# Designing a Minibinder Against a Butyrivibrio GHKL Domain

Our target was a GHKL domain-containing protein from an unclassified Butyrivibrio; the family is known for its ATP-binding fold, shared by Hsp90 and histidine kinases. The structures and binding outcomes I describe were all computed, and none was measured at the bench.

The target chain: MISNLIENAIHACEKVPENERRIDINARYKSRLLIEISNSCADKIVLDAEGHPFSNEENHGIGTRSVLNFINQTDSEIRYIAEEKTFKVRMLVS

The binder was an 86-residue minibinder, and we began here: MSEEIFESNGRFILFRPLSLESVKEALKILEEEEKEIEKEPEISEEERKLAVMVYRFLINMLKEYLYYYKKRGGKPLPLKINIQEV

Structure prediction before any mutation:
């Protein structure tokens, strides 16, 4: 799960000027674990009708499989947030 | 540029890895601490489950950092990690 999110963040950052590249990982734990991975991107990421990103990197197969495995194992919720120059993946882990 | 090194149970977490060696050292420490948490008798199952999830998340993230570090010919990643206590 984490490996594919980091890989996607790296590929998006490679399209951004070096001095603007950023990958932030925030974790908060209370009664549940909240994980948010944010990365800079050159263009706003397009989301489909279900709120999922369209990306060539999903065709690697690894990204989708790892995320699905993590979601299935933990009964987690995942949300994608596409902003003008920032893409965020937010996970609430049971 | 803020350096956020949080100590949890007497350990620290890498923020902005500066070298491959520091990442390897952090990974070794985290793996040892996860094993200690799994057999710690003084915490509840809920506390153990949450702690193990945090350790596994960090361990997997650092393993991926090492993988991409090699794949990218040794170029560091623009990565910052923040851990927030509650």
């Amino acid at each position: 799960m984490i490996s594919n999110l980091i890989e996607n963040a790296i590929h998006a950052c490679e399209k951004v000027p070096e001095n603007e590249r950023r990958i932030d990982i925030n974790a908060r734990y209370k009664s549940r674990l909240l994980i948010e991975i944010s990365n800079s991107c050159a263009d706003k990421i397009v989301l489909d009708a279900e709120g999922h990103p369209f990306s060539n990197e999903e065709n690697h197969g690894i990204g989708t499989r790892s995320v699905l495995n993590f979601i299935n194992q933990t009964d987690s919720e995942i949300r994608y947030i596409a902003e003008e120059k920032t893409f965020k993946v937010r996970m609430l882990v049971s | 540029m803020s350096e956020e090194i949080f100590e949890s149970n007497g350990r620290f977490i890498l923020f902005r890895p500066l070298s491959l060696e520091s990442v390897k050292e952090a990974l070794k420490i985290l793996e040892e601490e996860e094993k200690e948490i799994e057999k710690e008798p003084e915490i509840s199952e809920e506390e153990r489950k949450l702690a193990v999830m945090v350790y596994r998340f960090l361990i997997n993230m650092l393993k991926e950092y090492l993988y991409y570090y090699k794949k990218r010919g040794g170029k560091p990643l623009p990565l910052k990690i923040n851990i927030q206590e509650v």

The site combined two kinds of surface. Target helices offered greasy residues such as Ile6, Ile10 and Phe70 beside acidic Glu7, Glu14 and Glu18. Target strands added Ile23, Ile25, Ile35 and Ile37, with basic Arg21 and Arg22 nearby. The starting design had no reliable modelled pose on it. Each candidate altered the best design so far, which I'll call the parent.

## 1. F57Y + P78D

The first candidate changed Phe57, in the binder's second helix, to tyrosine, and Pro78, in a loop, to aspartate. Note re F57Y + P78D: predicted to weaken affinity for the target. The starting design remained the parent. Neither version gave a trustworthy pose, so the contacts can't tell us why.

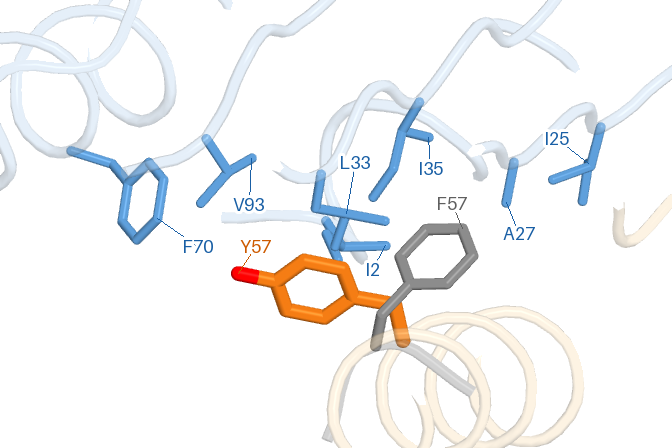
Close-up of F57Y, with the old side chain in gray, the new one in orange and target residues Ile2, Ile25, Ala27, Leu33, Ile35, Phe70 and Val93 in blue. Each close-up shows one of several predicted models, with close polar atoms joined by dashes; the text counts only contacts that most of the models share.

## 2. F57A + P78V + K80L + V86S

This candidate shrank Phe57 to alanine, made Pro78 valine, replaced the charge of Lys80 on the first strand with leucine, and put serine at the final residue, Val86. As long as these four changes were included, the binder was predicted to underperform the parent, which stayed in place. Again there was no dependable pose before or after, and so no contact-based explanation.

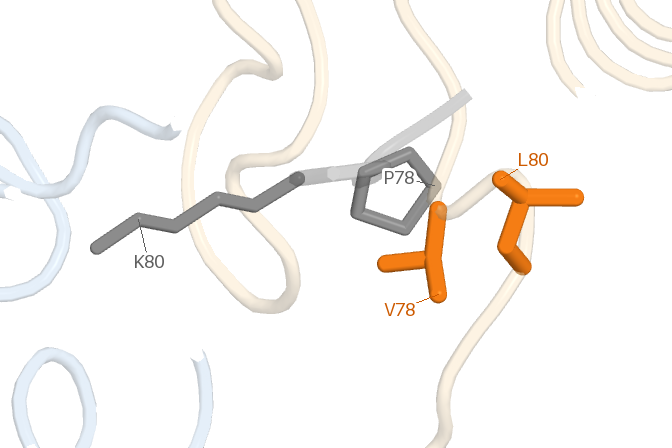
Close-up of K80L and P78V, with the old binder laid onto the new pose and no target residue near enough to be drawn.

## 3. L77I + L79Q

Here Leu77, in the loop, became isoleucine, and Leu79, at the start of the strand, became polar glutamine. L77I + L79Q: a worse binder, by prediction. The parent was kept. With no confident placement on either side, the loss went unexplained.

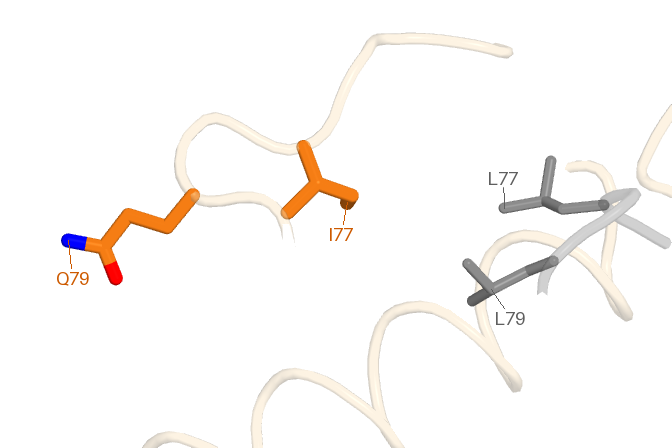
Close-up of L77I and L79Q, with the old binder laid onto the new pose and no target residue near enough to be drawn.

## 4. E64R + N82T

Glu64, on helix 2, became arginine, reversing its charge; Asn82, on the strand, became threonine. Note re E64R + N82T: predicted to improve affinity for the target. This candidate became the parent.

A confident pose now appeared. Arg64 formed a salt bridge with the target's Glu7 and lay against Ser3 and Ile6, while the backbone of Thr82 hydrogen-bonded to the target strand at Ile25 and Ala27. Opposite charges probably helped at position 64, though the pair of changes can't be separated.

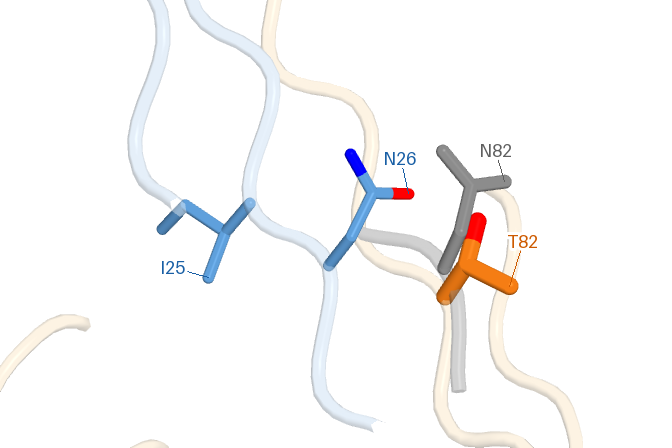
Close-up of N82T, with target residues Ile25 and Asn26.

## 5. R64M + Y65F

Next, Arg64 became methionine and its neighbor Tyr65 became phenylalanine. With R64M + Y65F included, the binder was expected to underperform the parent by a wide margin, so the parent stood.

Before the change, Arg64 held its salt bridge to Glu7 and Tyr65 covered the target's Ile6 and Ile10. Afterward the confident pose was gone. Methionine has no charge to offer Glu7, which may be part of the reason.

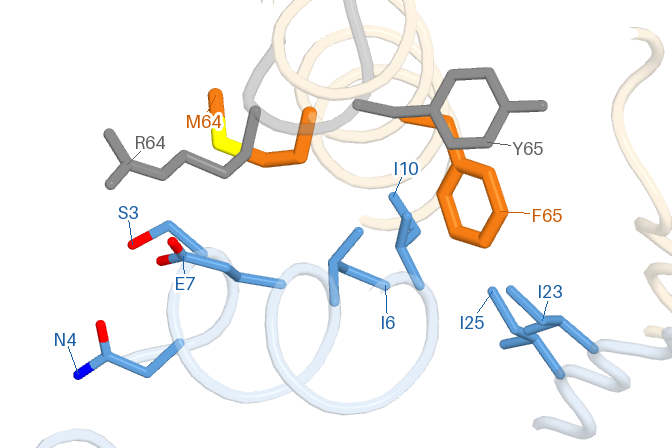
Close-up of R64M and Y65F, with target residues Ser3, Asn4, Ile6, Glu7, Ile10, Ile23 and Ile25.

## 6. R16E + F57W + N60W + L77M

Four changes came together: loop residue Arg16 to glutamate, helix residues Phe57 and Asn60 to tryptophan, and loop residue Leu77 to methionine. R16E + F57W + N60W + L77M: a better binder, as modelled, and the new parent.

Glu16 gained a salt bridge with the target's Arg22. Trp57 kept Phe57's contacts with Ile2, Ile35, Ile37 and Met91 and added Ile25. Trp60 settled over Ile2 and Ser3, where asparagine had made little contact. Met77 gave up Ile10 but reached Glu14 and Ile23. The added contact area plausibly helped; no single change can claim the gain.

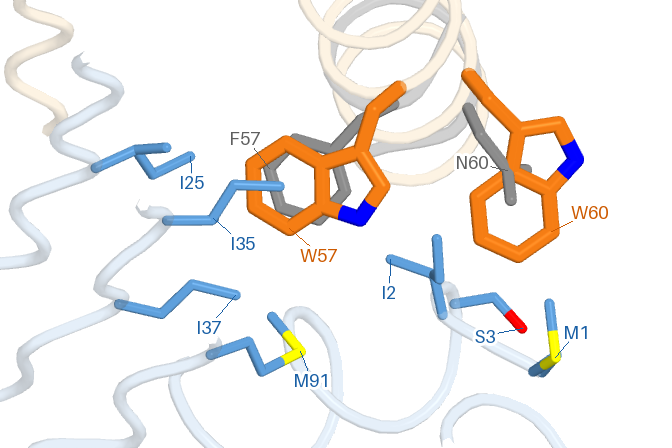
Close-up of F57W and N60W, with target residues Met1, Ile2, Ser3, Ile25, Ile35, Ile37 and Met91.

## 7. E16D + Y65R + L79Y + I83V

This candidate shortened the acid at position 16, put arginine in place of Tyr65, made Leu79 tyrosine, and trimmed Ile83 on the strand to valine. Note re E16D + Y65R + L79Y + I83V: predicted to weaken affinity for the target severely. The parent was unchanged.

In the parent, Tyr65 sat on Ile6 and Leu79 on Ile23 and Ile25. The candidate had no confident pose. A charged arginine suits the greasy surface at Ile6 poorly, a likely contributor.

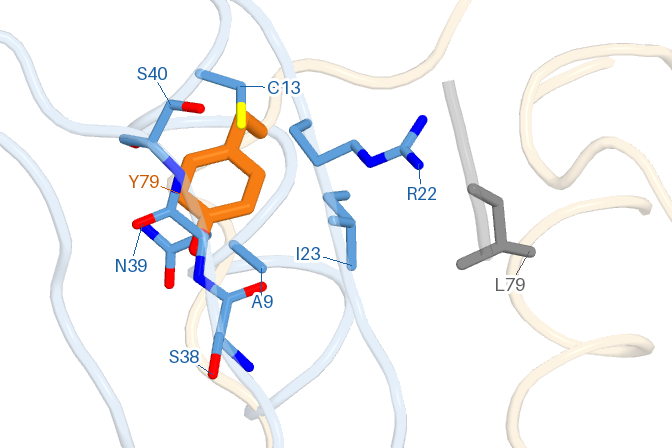
Close-up of L79Y, with the variant laid onto the earlier design's pose and target residues Ala9, Cys13, Arg22, Ile23, Ser38, Asn39 and Ser40.

## 8. W60E + M77L

Trp60 was replaced by glutamate, and Met77 went back to leucine. With W60E + M77L included, the binder was predicted to track the parent closely, and the parent was retained.

Glu60 only grazed Ile2 and Ser3, where the tryptophan had rested. Leu77 regained Ile10 but lost Glu14 and Ile23. Elsewhere, Met53 and Trp57 picked up Leu33. Those new contacts may have offset the losses.

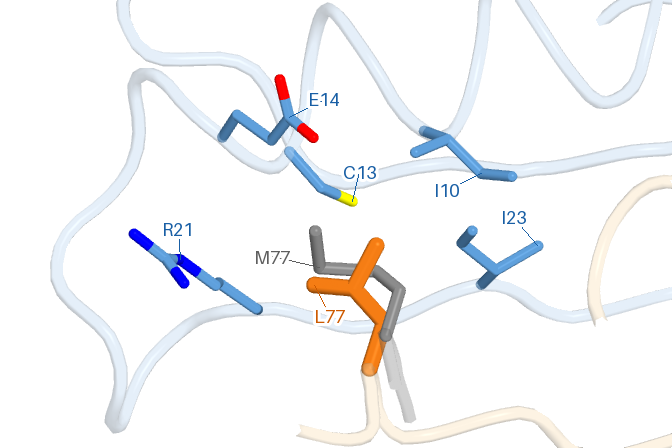
Close-up of M77L, with target residues Ile10, Cys13, Glu14, Arg21 and Ile23.

## 9. L79M + Q84M

Two strand residues, Leu79 and Gln84, both became methionine. L79M + Q84M: a much worse binder, by prediction. The parent held.

Leu79 had covered Ile23 and Ile25, and Gln84's backbone had hydrogen-bonded to Ala27 and Tyr29. The confident pose disappeared. Methionine is itself greasy, so the contacts don't make plain why this cost so much.

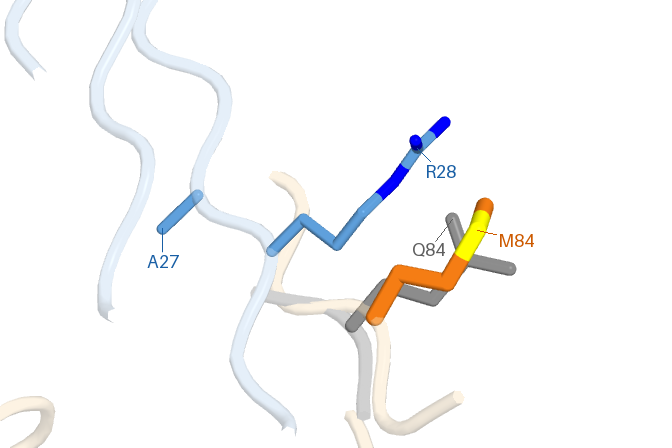
Close-up of Q84M, with target residues Ala27 and Arg28.

## 10. V54A + E85R

Val54, on helix 2, was cut back to alanine, and Glu85, near the end of the strand, became arginine. Note re V54A + E85R: predicted to improve affinity for the target. This became the parent.

Ala54 kept Tyr29 but let go of Leu33, which Met53 then reached. Arg85 still lay against Tyr29. Trp57 gained a side-chain hydrogen bond to the backbone of Asn26. The smaller side chain may have let the helix settle differently, but that is only an inference.

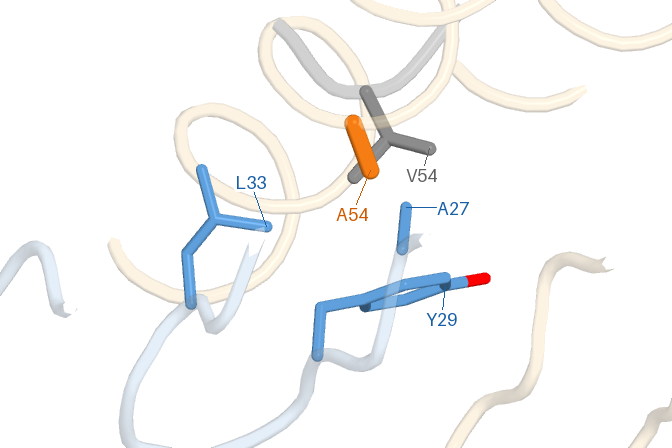
Close-up of V54A, with target residues Ala27, Tyr29 and Leu33.

## 11. L58D + R64I + K75V + P78T

Leu58, on helix 2, became aspartate; Arg64 became isoleucine; loop residue Lys75 became valine; Pro78 became threonine. With these changes included, the binder was expected to underperform the parent badly. The parent stayed.

Leu58 had rested on Ile25, and salt bridges had joined Arg64 to Glu7 and Lys75 to Glu18. Pro78 had lain against Arg21, its backbone bonded to Ile23. No confident pose survived. Placing a negative charge by Ile25 and removing two positive ones from acidic neighbors plausibly hurt.

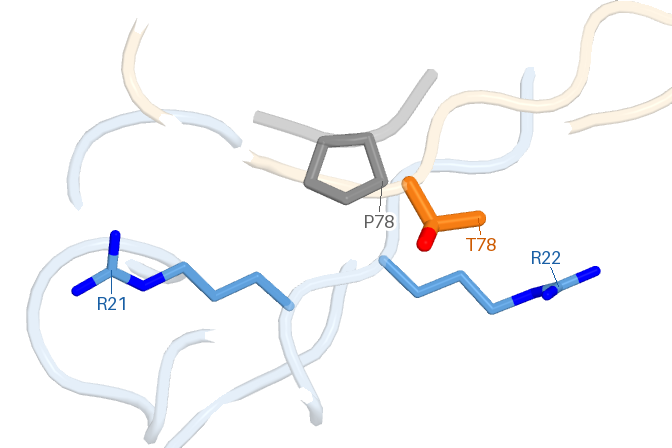
Close-up of P78T, with target residues Arg21 and Arg22.

## 12. I37L + E47R + K80P + R85K

Helix 1 residue Ile37 became leucine, Glu47 on helix 2 became arginine, Lys80 became proline, and Arg85 became lysine. I37L + E47R + K80P + R85K: a far worse binder, as modelled, so the parent carried on.

Glu47 and Arg85 had both contacted Tyr29. Lys80 sat uncomfortably near Arg22, a like charge, yet its backbone bonded to Ile23 and Ile25. The confident pose was lost. Proline has no backbone N–H to give, which probably disturbed that strand pairing.

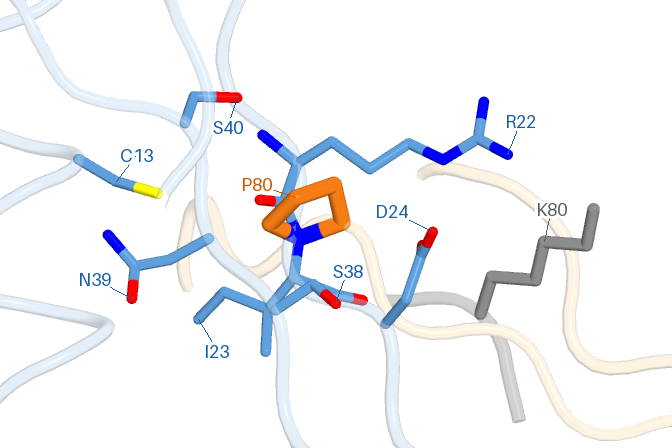
Close-up of K80P, with the variant laid onto the earlier design's pose and target residues Cys13, Arg22, Ile23, Asp24, Ser38, Asn39 and Ser40.

## 13. M1N + W57F + L58I + M77L

Met1 became asparagine, Trp57 returned to phenylalanine, Leu58 became isoleucine, and Met77 became leucine. Note re M1N + W57F + L58I + M77L: predicted to leave affinity for the target as is. The parent was kept.

Position 1 had no steady contact either way. Phe57 lost Ile2, Leu5, Ile25 and the hydrogen bond to Asn26, but kept Ile35, Ile37 and Met91 and gained Phe70. Ile58 still covered Ile25. One greasy side chain had replaced another at 57, 58 and 77, which fits the small effect.

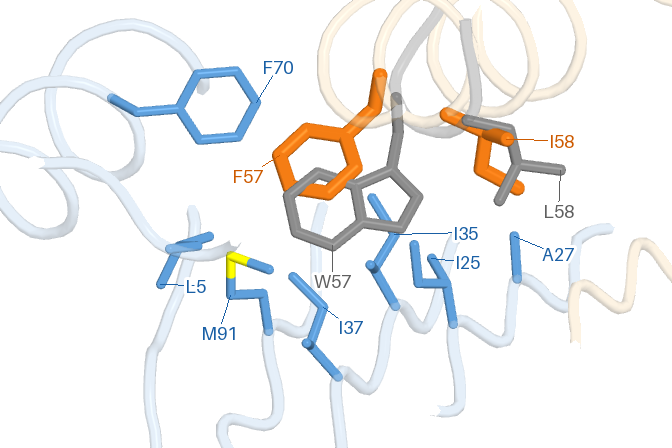
Close-up of W57F and L58I, with target residues Leu5, Ile25, Ala27, Ile35, Ile37, Phe70 and Met91.

## 14. E47Q + L50N + V52I + M61Q

All four changes were on helix 2: Glu47 to glutamine, Leu50 to asparagine, Val52 to isoleucine and Met61 to glutamine. With E47Q + L50N + V52I + M61Q included, the binder was predicted to outbind the parent, and it took over that role.

Asn50 left Ser31, Arg32 and Leu33 and hydrogen-bonded through its side chain to the backbone of Thr74. Gln61 traded its contacts with Leu5, Ile6 and Ile25 for side-chain bonds to the backbones of Leu5 and Ile6. Residue 52 touched nothing steadily. Polar side chains able to satisfy exposed backbone groups may explain the gain.

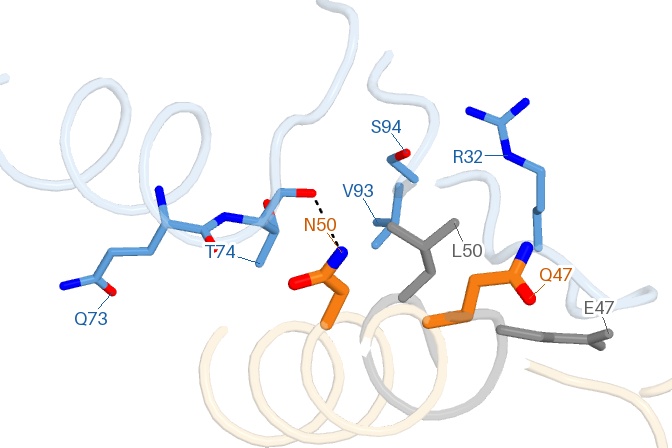
Close-up of L50N and E47Q, with the old binder laid onto the new pose and target residues Arg32, Gln73, Thr74, Val93 and Ser94.

## 15. E40D + N50T + R64Y + T82F

Loop residue Glu40 became aspartate, Asn50 became threonine, Arg64 became tyrosine, and Thr82 became phenylalanine. E40D + N50T + R64Y + T82F: a worse binder, by prediction. The parent remained.

The pose shifted. Thr50 bonded to the backbone of Ser31 instead of Thr74, and Asp40 lost Tyr29. Tyr64 kept a hydrogen bond to Glu7 but not the salt bridge. Phe82 preserved the backbone pairing yet lost the bond to Asn26. Losing the charge pair at Glu7 was one plausible cost.

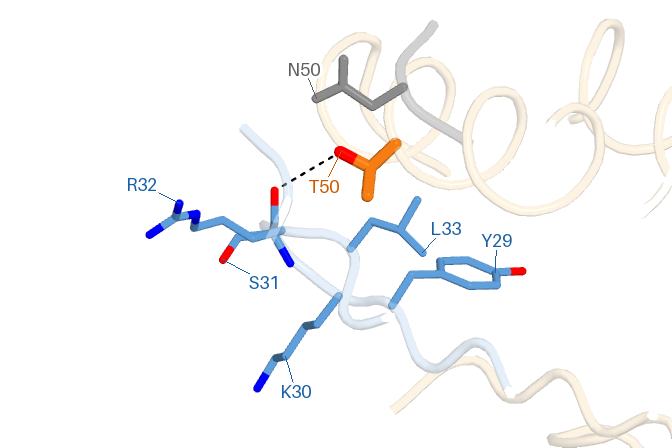
Close-up of N50T, with the old binder laid onto the new pose and target residues Tyr29, Lys30, Ser31, Arg32 and Leu33.

## 16. E16D + R72N + K75E + T82I

Glu16 became aspartate, Arg72 on helix 2 became asparagine, Lys75 became glutamate, and Thr82 became isoleucine. Note re E16D + R72N + K75E + T82I: predicted to leave affinity for the target about as it was. The parent stayed.

The salt bridges from Glu16 to Arg22 and from Arg72 to Glu14 both vanished, and Glu75 now faced Glu18, a like charge. Ile82 kept the backbone pairing with Ile25 and Ala27. On paper that looks costly; the contacts don't explain why so little changed.

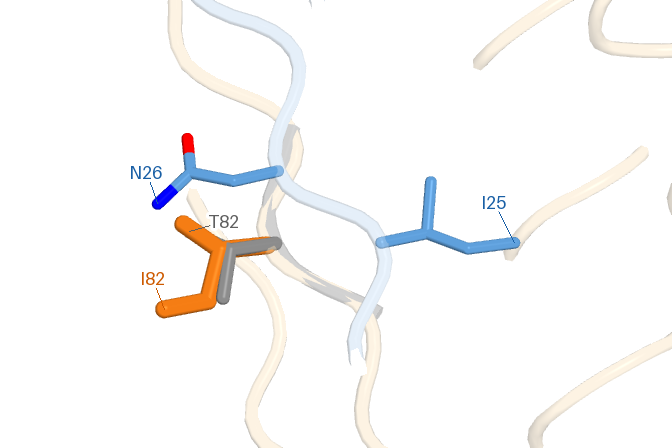
Close-up of T82I, with target residues Ile25 and Asn26.

## 17. K49S + N50D + R64F + Y68F

On helix 2, Lys49 became serine, Asn50 became aspartate, Arg64 became phenylalanine, and Tyr68 became phenylalanine. With K49S + N50D + R64F + Y68F included, the binder was expected to fall far behind the parent, which was therefore kept.

Asp50 still touched Thr74 but lost the hydrogen bond to its backbone. Phe64 lay against Glu7 without a salt bridge. Phe68 held on to Glu7 and Ile10, and position 49 had no steady contact. The lost polar and charged partnerships were the likeliest harm.

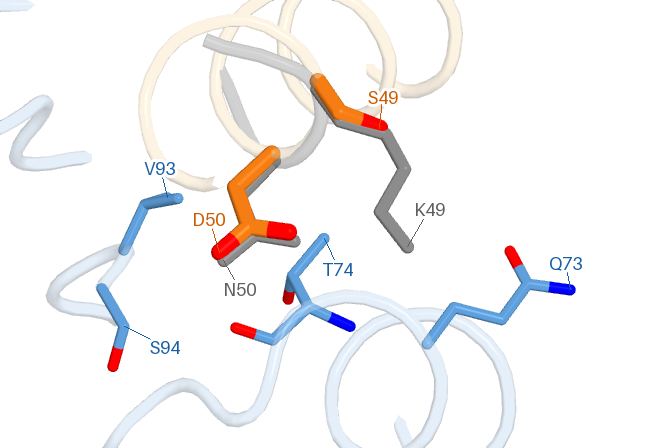
Close-up of N50D and K49S, with target residues Gln73, Thr74, Val93 and Ser94.

## The design we ended with

The overall best was the candidate carrying E47Q + L50N + V52I + M61Q on top of the earlier accepted changes. It was predicted to bind far better than the starting design, with a confident modelled interface: MSEEIFESNGRFILFEPLSLESVKEALKILEEEEKEIEKEPEISEEQRKNAIMAYRWLIWQLKRYLYYYKKRGGKPMPLKITIQRV

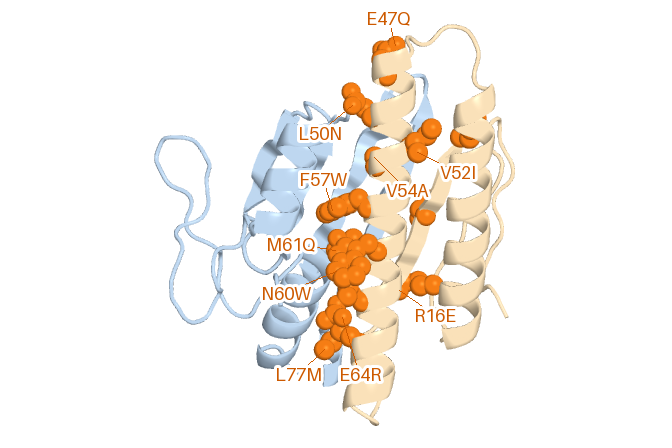
The whole final complex, with the target in pale blue, the binder in pale orange and the side chains that differ from the start shown as orange spheres.

## What this target wants from a binder

Changes always came in groups, so these lessons are leanings, not proofs. The predictions favor arginine at binder position 64, facing the target's Glu7: methionine, isoleucine, tyrosine and phenylalanine all appeared in losing candidates. They also favor Tyr65 over the target's helix, and Leu79 against Ile23 and Ile25.

Along the binder's strand, the predictions favor preserving backbone pairing with target residues 23 to 29, and avoiding proline at position 80. Pro78 is best left alone, since aspartate, valine and threonine there all accompanied losses. At position 82, threonine arrived with a gain and isoleucine held level, while phenylalanine came with a loss.

At position 57, a large aromatic suits the greasy pocket; tryptophan and phenylalanine looked interchangeable once the pose was confident. Position 77 took methionine or leucine equally well. On helix 2, asparagine at 50 and glutamine at 61 are favored for reaching target backbone, and threonine or aspartate at 50 is best avoided.

Some contacts seemed dispensable: the salt bridges from Glu16 and Arg72 were lost together without a predicted penalty, and Trp60 gave way to glutamate at no clear cost. A salt bridge in a model, then, isn't always worth defending; the one at Glu7 is the one these predictions favor keeping.